# Mutating a nanobody against ribonuclease VapC

The target was bacterial ribonuclease VapC: MTYLLDSNVCIRLINNSSLVVTNRLASLQPEDIVISTITLLELYYGAYRSIQLERNLAILQRFFSQFNIIHLDSAAAVIAGRLRAELAASGTPIGPYDVQIAAIAMANNLILVTHNTREFGRVNGLQIEDWEEES

The starting nanobody, numbered sequentially rather than by an antibody scheme, was: EVQLVESGGGVVQPGGSLRLSCAASGFILSDYFMSWVRQAPGKGPEWVSSILPVFNMKLYADSVKGRFTISRDNSKNTLYLQMNSLRPEDTALYYCARDSDLRDSDDDEVSSQGTLVTVSS

This is the structural model for those sequences.
């Protein structure tokens, strides 16, 4: 199974702020994990806003080098357009970056790893795992 | 109480080596994002190196890459900076810090007082 990590999961891994997430990653092989360029966009935005710019760029460059990077290609873009229209028609839109992440996951048969299950759960056909879900 | 106490500074000739140590108390050093930072006279703080728990990543500023090595000894709860091929521009007050997460939460930031490294011929 191949997993697509959302931005928040990546932040928790880098910061070692969730033992459950860290242990779950440790049980996997690097080829089991992909990261989208949308996540790159979001985390590099945070780095360029930070007073710790050089440090955070070094962290992200090294962290992202551990995984395969996946893009929003034409097939995923078609799915993103459909999802956006469907969600708008049902009055349940999600963020524009979240639509793209969901579309990438669906186009590539990936399991999206996210704690934001309320929004991503609105997307029919999206496989979701929440590594921080426990009660 | 959370504390960081550093040692190992001094005067060294260009091309020489020093090893800085930073002993942590009140927390498990290997669980945290740890950094070395330096401040030259009349300048602001400059990030030098970090070690992160994720993948045990060791990161270096371009100015020290290839010359400095960060490490830790978990049994002694101590962070190290091995500084080789020292140059006059490495002269600074060096301190270690427990850094915060990428979302800029400052709750966990702790730093040592610093140790002076002087590189002069």
């Amino acid at each position: 199974m191949t997993y697509l990590l959302d931005s928040n999961v990546c932040i928790r891994l880098i910061n070692n702020s969730s033992l459950v997430v860290t242990n779950r990653l440790a049980s996997l092989q690097p080829e089991d994990i992909v990261i989208s360029t949308i996540t790159l966009l979001e985390l590099y935005y945070g780095a360029y806003r930070s007073i710790q710019l050089e440090r955070n760029l070094a962290i992200l460059q090294r962290f992202f080098s551990q995984f395969n990077i996946i893009h929003l290609d034409s097939a995923a873009a078609v799915i993103a357009g459909r999802l956006r229209a469907e969600l708008a028609a049902s009055g349940t839109p999600i963020g524009p970056y979240d639509v793209q992440i969901a579309a990438i996951a669906m186009a590539n048969n990936l399991i999206l790893v996210t704690h934001n299950t309320r929004e991503f759960g609105r997307v029919n056909g999206l496989q979701i795992e929440d590594w921080e879900e426990e009660s | 109480e959370v504390q960081l106490v550093e040692s190992g500074g001094g005067v060294v000739q260009p091309g020489g080596s020093l090893r800085l140590s930073c002993a942590a108390s009140g927390f498990i050093l290997s669980d945290y994002f740890m950094s070395w930072v330096r401040q030259a006279p009349g300048k602001g703080p400059e990030w030098v190196s970090s070690i992160l728990p994720v993948f045990n990543m060791k990161l270096y500023a371009d100015s020290v890459k290839g010359r400095f090595t960060i490490s830790r000894d978990n049994s002694k709860n101590t962070l190290y900076l091995q500084m080789n091929s020292l140059r006059p521009e490495d002269t600074a007050l060096y301190y270690c810090a427990r850094d915060s997460d990428l979302r800029d939460s400052d709750d966990d930031e702790v730093s040592s007082q610093g140790t002076l490294v002087t590189v002069s011929s």

All structures and binding outcomes here were computed, not measured.

## Round 1: V54→M

The binder's V54, in CDR2, rested against target L13 and F63. Under V54→M, interaction with the target was predicted to be favoured, and this variant became the working design.

Methionine kept both contacts and also reached target I14, so its longer, flexible side chain probably filled this hydrophobic patch better. Elsewhere, binder F33 gained contact with target I14 and N15, binder S100 formed a hydrogen bond to target Q52, and binder D31 lost its backbone bond to target N16.

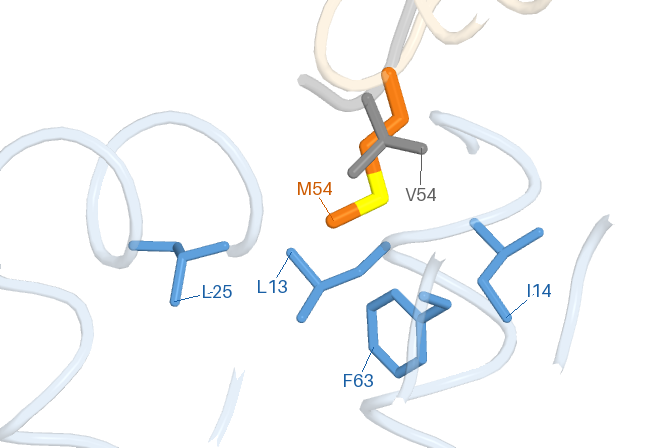
V54→M, with the old side chain in gray, the new one in orange, and target L13, I14, L25 and F63 in blue. Only one of the repeated predictions is pictured each time, with dashes for its possible hydrogen bonds; the text goes by what most predictions agree on, which may be fewer bonds.

## Round 2: E109→D

The binder's E109, late in CDR3, only grazed target Q52. In the model, E109→D appeared to compromise binding severely, and it was dropped.

Aspartate, with the same charge but one carbon fewer, had no stable target contact, and the bond from binder S100 to target Q52 disappeared. The loop may have shifted, but contacts were gained elsewhere too, leaving the size of the loss unexplained.

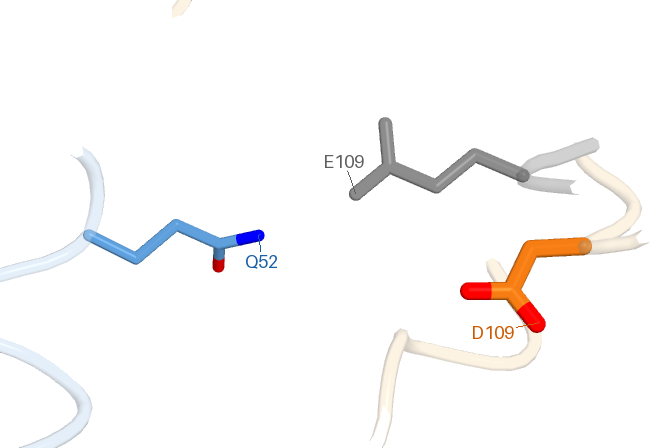
E109→D, shown with target Q52.

## Round 3: L59→F

The binder's L59, on the strand leaving CDR2, lay against A58, I59 and R62 of a target helix. After L59→F, predicted affinity worsened sharply, so leucine stayed.

The variant could not be placed reliably on the target. A rigid aromatic ring may have been too bulky for the space that leucine occupied.

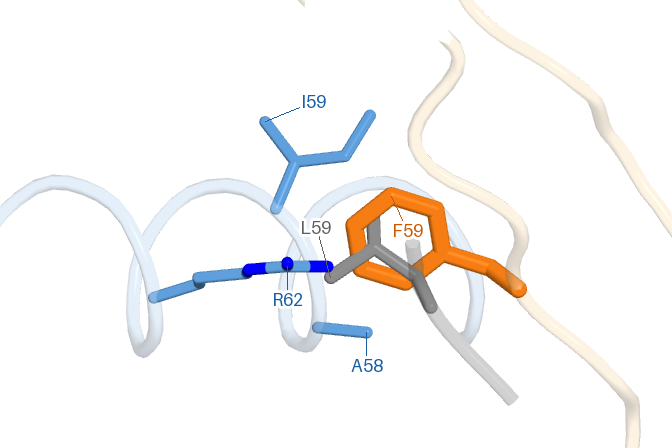
L59→F, shown with target A58, I59 and R62.

## Round 4: D106→W

The binder's D106, in CDR3, made marginal contact with target I51. For modelled binding, D106→W was very harmful, and the working design was unchanged.

Tryptophan settled against I51 and Q52 in a target loop. However, binder F33 left target N15, and binder K58 and S100 lost their hydrogen bonds to target R62 and Q52, respectively. In this design, accommodating the ring apparently cost more than its packing returned.

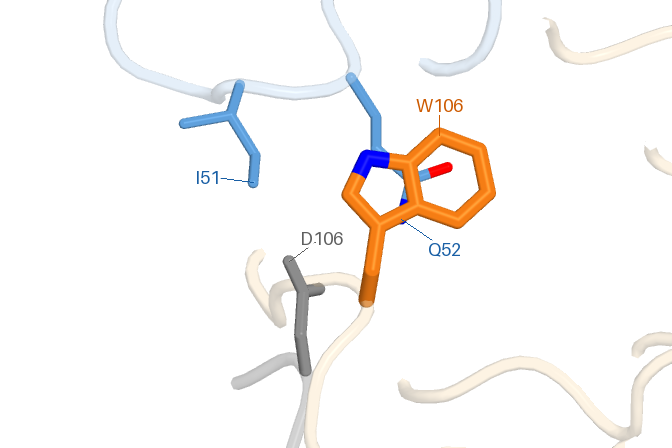
D106→W beside target I51 and Q52.

## Round 5: F33→W

The binder's F33, in CDR1, touched target I14, N15, R55 and I59. With F33→W in place, the target was predicted to be engaged far less well than by the working design, which kept phenylalanine.

No dependable binding arrangement emerged. With target residues already close around the phenyl ring, there was plausibly no room for the larger indole.

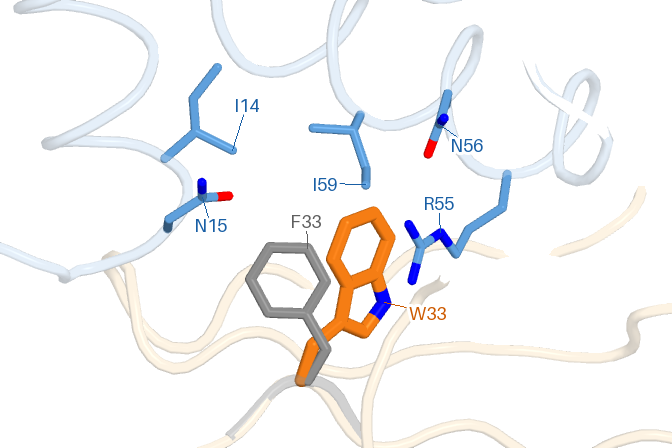
F33→W laid onto the earlier design's pose, with target I14, N15, R55, N56 and I59.

## Round 6: D99→Y

The binder's D99, at the start of CDR3, formed a salt bridge with target R55. The computed call on D99→Y was weaker binding, and the mutation was set aside.

Tyrosine merely brushed target Q52 and R55, while binder F33 lost contact with target I14 and N15. Removing the negative charge that paired with the arginine was the likely cost.

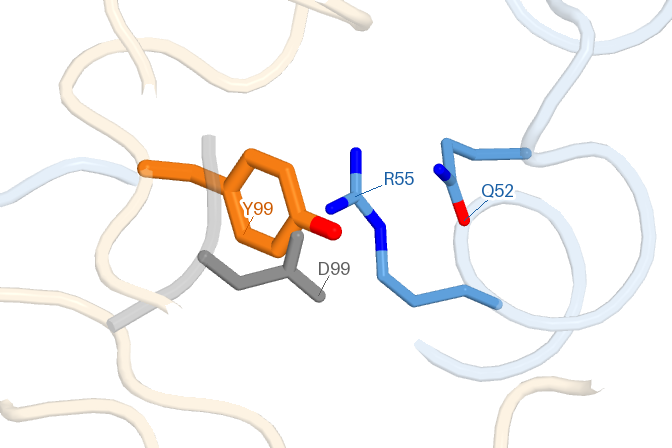
D99→Y near target Q52 and R55.

## Round 7: K58→I

The binder's K58, at the end of CDR2, made a backbone hydrogen bond to target R62. Under K58→I, the interaction was predicted to be strongly disfavoured, so lysine remained.

The backbone bond survived, and the contacts did not explain the result. A branched, hydrophobic side chain may have suited this part of the nanobody itself less well.

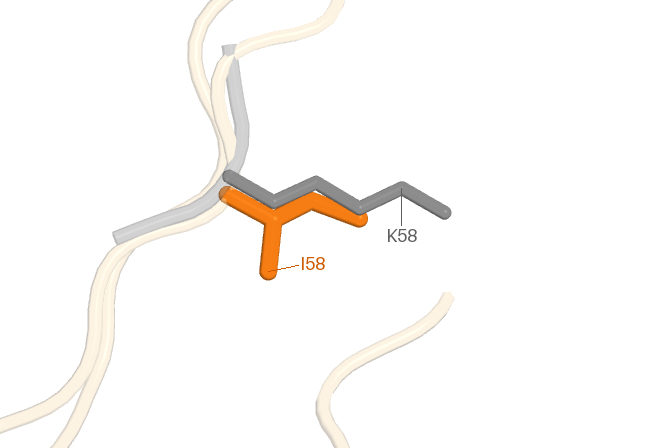
K58→I, with no target residue near enough to be drawn.

## Round 8: D106→F

The binder's D106 still sat at the fringe of target I51. In the prediction, D106→F appeared to weaken binding greatly, and it was not kept.

Phenylalanine leaned on target Q52, and new backbone bonds formed elsewhere. Yet binder S100 lost its bonds to target Q52 and R55, and binder R103 left target I11. As with tryptophan, a ring here seemed to disturb this version of CDR3.

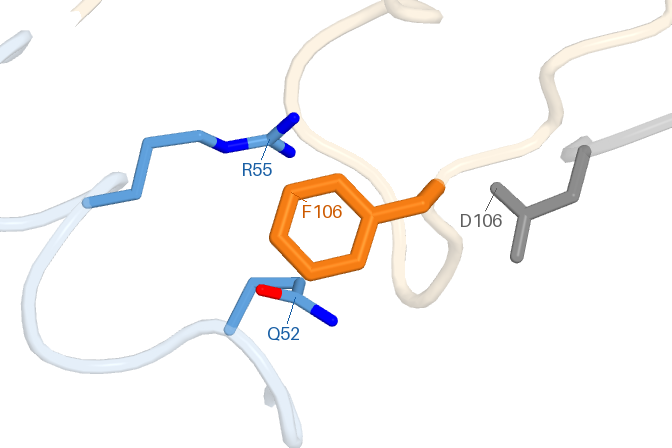
D106→F with target Q52 and R55, the old binder laid onto the new pose.

## Round 9: L102→Q

The binder's L102, in CDR3, contacted target I14 and N56 and made a backbone hydrogen bond to target N15. Following L102→Q, computed affinity fell steeply, and leucine was retained.

The model found no convincing placement for this variant. Leucine was probably this design's main hydrophobic anchor in CDR3, a role that a polar amide would fill poorly.

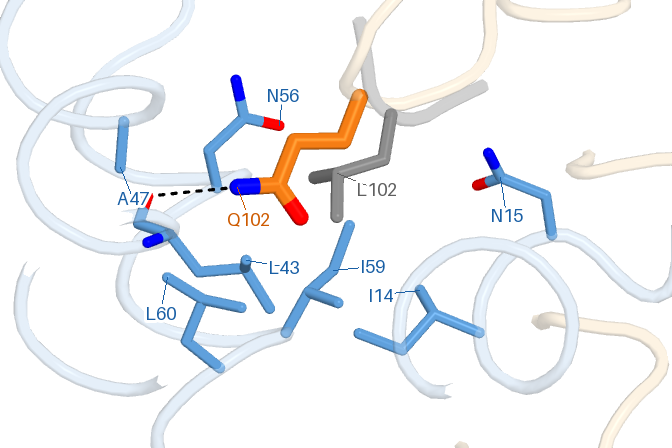
L102→Q among target residues including I14, N15, L43 and N56.

## Round 10: D99→L

The binder's D99 remained paired with target R55. For predicted binding, D99→L was highly detrimental, and the mutation was discarded.

Leucine scarcely reached target R55, and neighbouring binder S100 lost its bonds to target Q52 and R55. Leucine branches like aspartate but is uncharged, which suggested that shape could not stand in for the salt bridge.

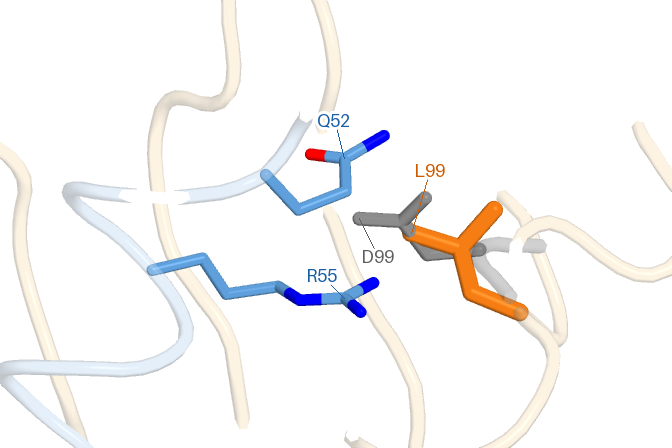
D99→L near target Q52 and R55.

## Round 11: L59→N

The binder's L59 covered target A58, I59 and R62. With L59→N in place, modelled engagement was much poorer than for the working design, which stood.

No trustworthy complex was obtained. Asparagine was probably too small and polar for this largely nonpolar stretch of helix. Together with the phenylalanine result, this implied a need for both leucine's size and its hydrophobicity.

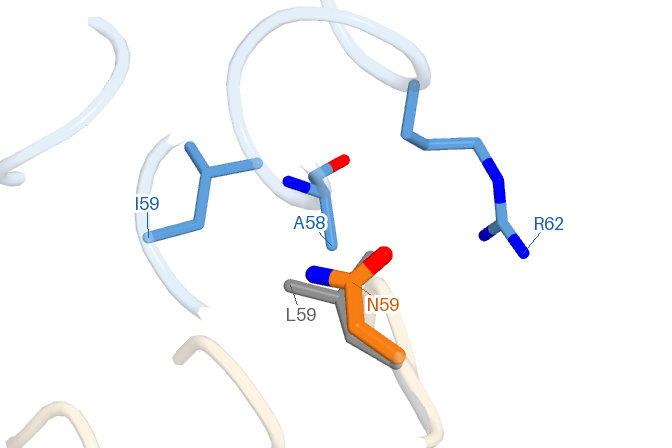
L59→N laid onto the earlier design's pose, with target A58, I59 and R62.

## Round 12: D99→E

D99→E lengthened the binder's partner for target R55 by one carbon while preserving its charge. The predicted verdict was much weaker binding, so aspartate stayed.

Glutamate kept the salt bridge and also lay against the arginine, but the bonds from binder K58 to target R62 and binder S100 to target Q52 were lost. The extra length may have pushed the partners out of register, so reach seemed to matter alongside charge.

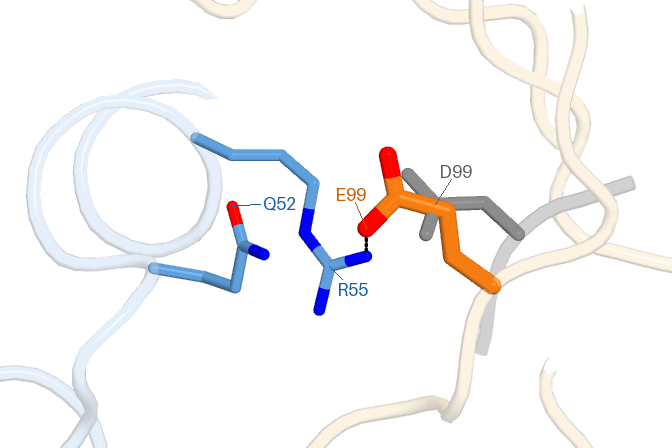
D99→E near target Q52 and R55.

## Round 13: D101→F

The binder's D101, in CDR3, rested on target N15. Under D101→F, interaction with the target was computed to be favoured, and the mutation joined V54→M in the working design.

The ring nestled among target I11, I14, N56, I59 and L60, with a backbone hydrogen bond to target N15. Burying phenylalanine in this mostly hydrophobic pocket between helices probably outweighed the contacts that binder F33 and S100 gave up. Binder L102 now lay against target G46, and binder M54 reached target F67.

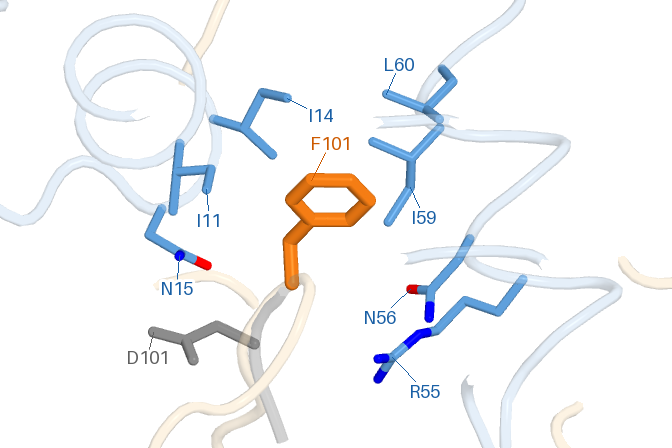
D101→F among target I11, I14, N15, R55, N56, I59 and L60.

## Round 14: F55→G

The binder's F55, in CDR2, lay against target Q66 and F67. According to the model, F55→G appeared to compromise binding, and it was not carried forward.

Glycine made no lasting target contact. Losing the aromatic packing was the simplest explanation, although added loop flexibility may have contributed.

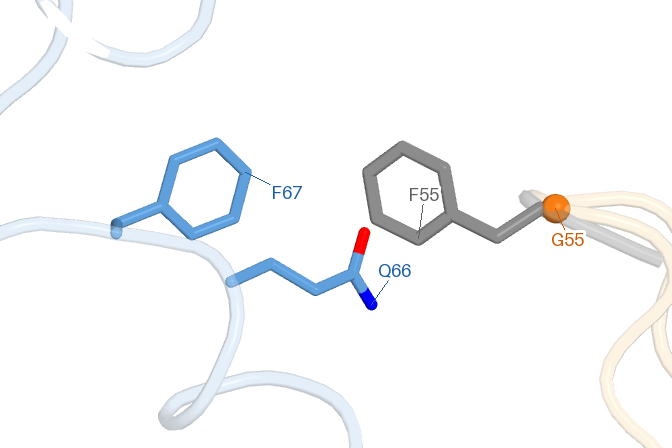
F55→G, shown with target Q66 and F67.

## Round 15: L102→S

The binder's L102 now packed only against target G46. After L102→S, predicted affinity was roughly maintained, and the working design kept leucine.

Serine had no persistent target contact, while binder W47 gained one with target A58. The contrast with glutamine in round 9 probably reflected the changed background: binder F101 had taken over packing against target I14 and N56, making leucine dispensable.

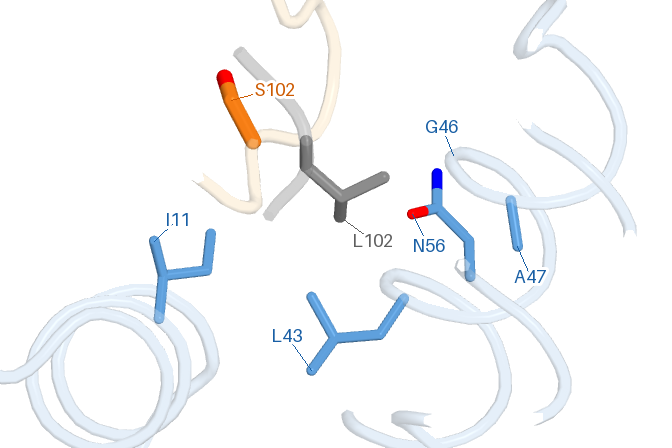
L102→S, shown with target I11, L43, G46, A47 and N56.

## Round 16: L102→Y

The same binder leucine beside target G46 was next replaced with tyrosine. For computed binding, L102→Y was essentially inconsequential, and it was not adopted.

Tyrosine touched target I11, L43, G46, A47 and N56 and hydrogen-bonded to the backbone of that L43 and A47, while binder L52 left target I59. The cost of stripping water from the polar groups may have offset the gains. More contacts did not guarantee a better prediction.

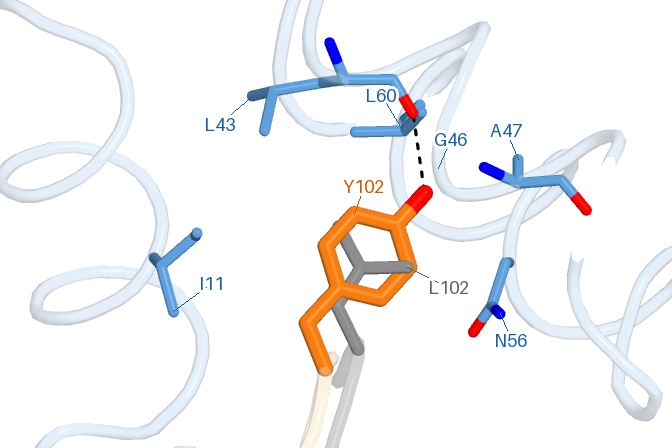
L102→Y among target I11, L43, G46, A47, N56 and L60.

## Round 17: M57→D

The binder's M57, in CDR2, rested against target R62 and F63. With M57→D in place, the target was expected to be engaged far more weakly than by the working design, so methionine stayed.

Aspartate still touched target R62, formed a salt bridge with it and hydrogen-bonded to target Q66. However, contact with target F63 vanished, as did binder K58's backbone bond to the arginine. The new polar bonds probably could not repay the lost packing and the partial burial of a charge.

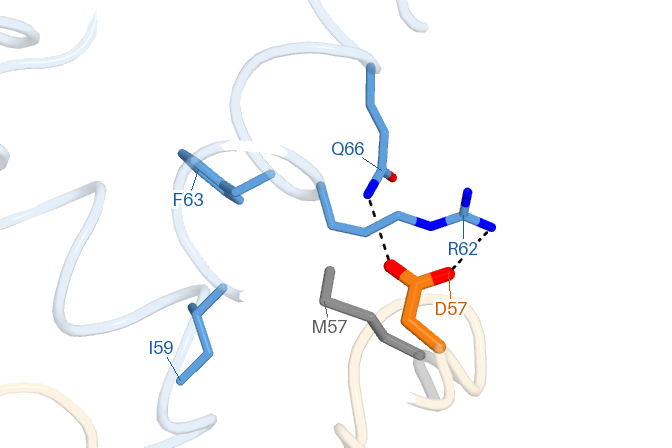
M57→D beside target I59, R62, F63 and Q66.

## Round 18: D106→W

In the working design, binder D106 now had no stable target contact. The modelled call on D106→W was stronger binding, and the mutation was kept.

Tryptophan lay against target Q52. Binder D99 added packing against target R55, binder F101 reached target L43, and binder L102 made a backbone bond to target N56, although binder F33 and L52 each lost some contact. The same mutation had fared very badly in round 4, and the two backgrounds differed only by D101→F. That anchor plausibly positioned CDR3 so that the indole could be accommodated.

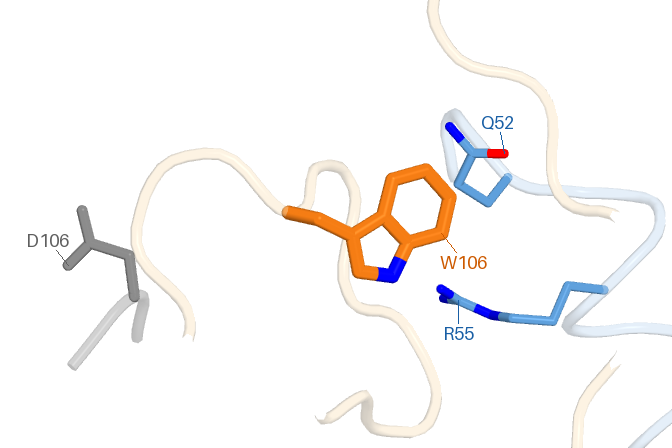
D106→W with target Q52 and R55, the old binder laid onto the new pose.

## The final design and what the predictions favoured

The best design carried V54→M, D101→F and D106→W. Its interface was modelled with confidence, and its predicted binding was far better than that of the starting nanobody.

Final sequence: EVQLVESGGGVVQPGGSLRLSCAASGFILSDYFMSWVRQAPGKGPEWVSSILPMFNMKLYADSVKGRFTISRDNSKNTLYLQMNSLRPEDTALYYCARDSFLRDSWDDEVSSQGTLVTVSS

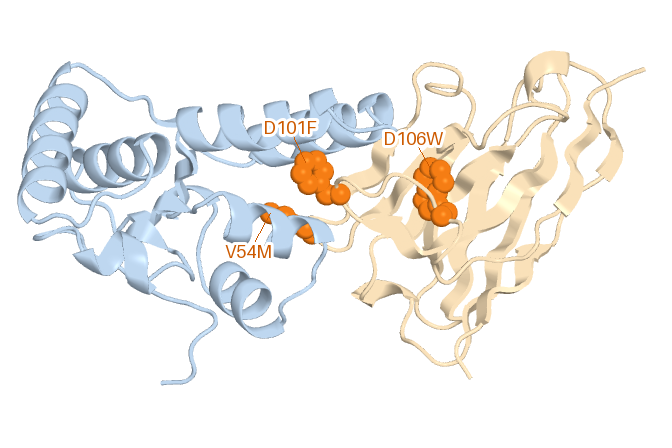
The whole final complex, with the target in pale blue, the binder in pale orange and the side chains changed from the start as orange spheres.

The predictions favoured hydrophobic side chains against the target's helices. Phenylalanine at binder position 101 filled the pocket lined by target I11, I14, L43, I59 and L60, while methionine at 54 and phenylalanine at 55 covered the patch around target L13, F63 and F67. Fit seemed to matter as well: binder F33 and L59 fared much better than bulkier replacements, and binder L59 and M57 much better than polar ones.

Among the binder's charged residues, the predictions favoured a short acid at 99, paired with target R55, and retaining K58 and E109, for less clear reasons. Other preferences depended on context. With binder F101 present, position 102 accepted either serine or tyrosine and tryptophan helped at 106. Without it, glutamine at 102 and aromatic rings at 106 were costly.

The changes to avoid, by these predictions, were enlarging snugly fitted residues, removing aromatic packing, neutralising or lengthening the acid facing target R55, and trading hydrophobic contact for a salt bridge with target R62.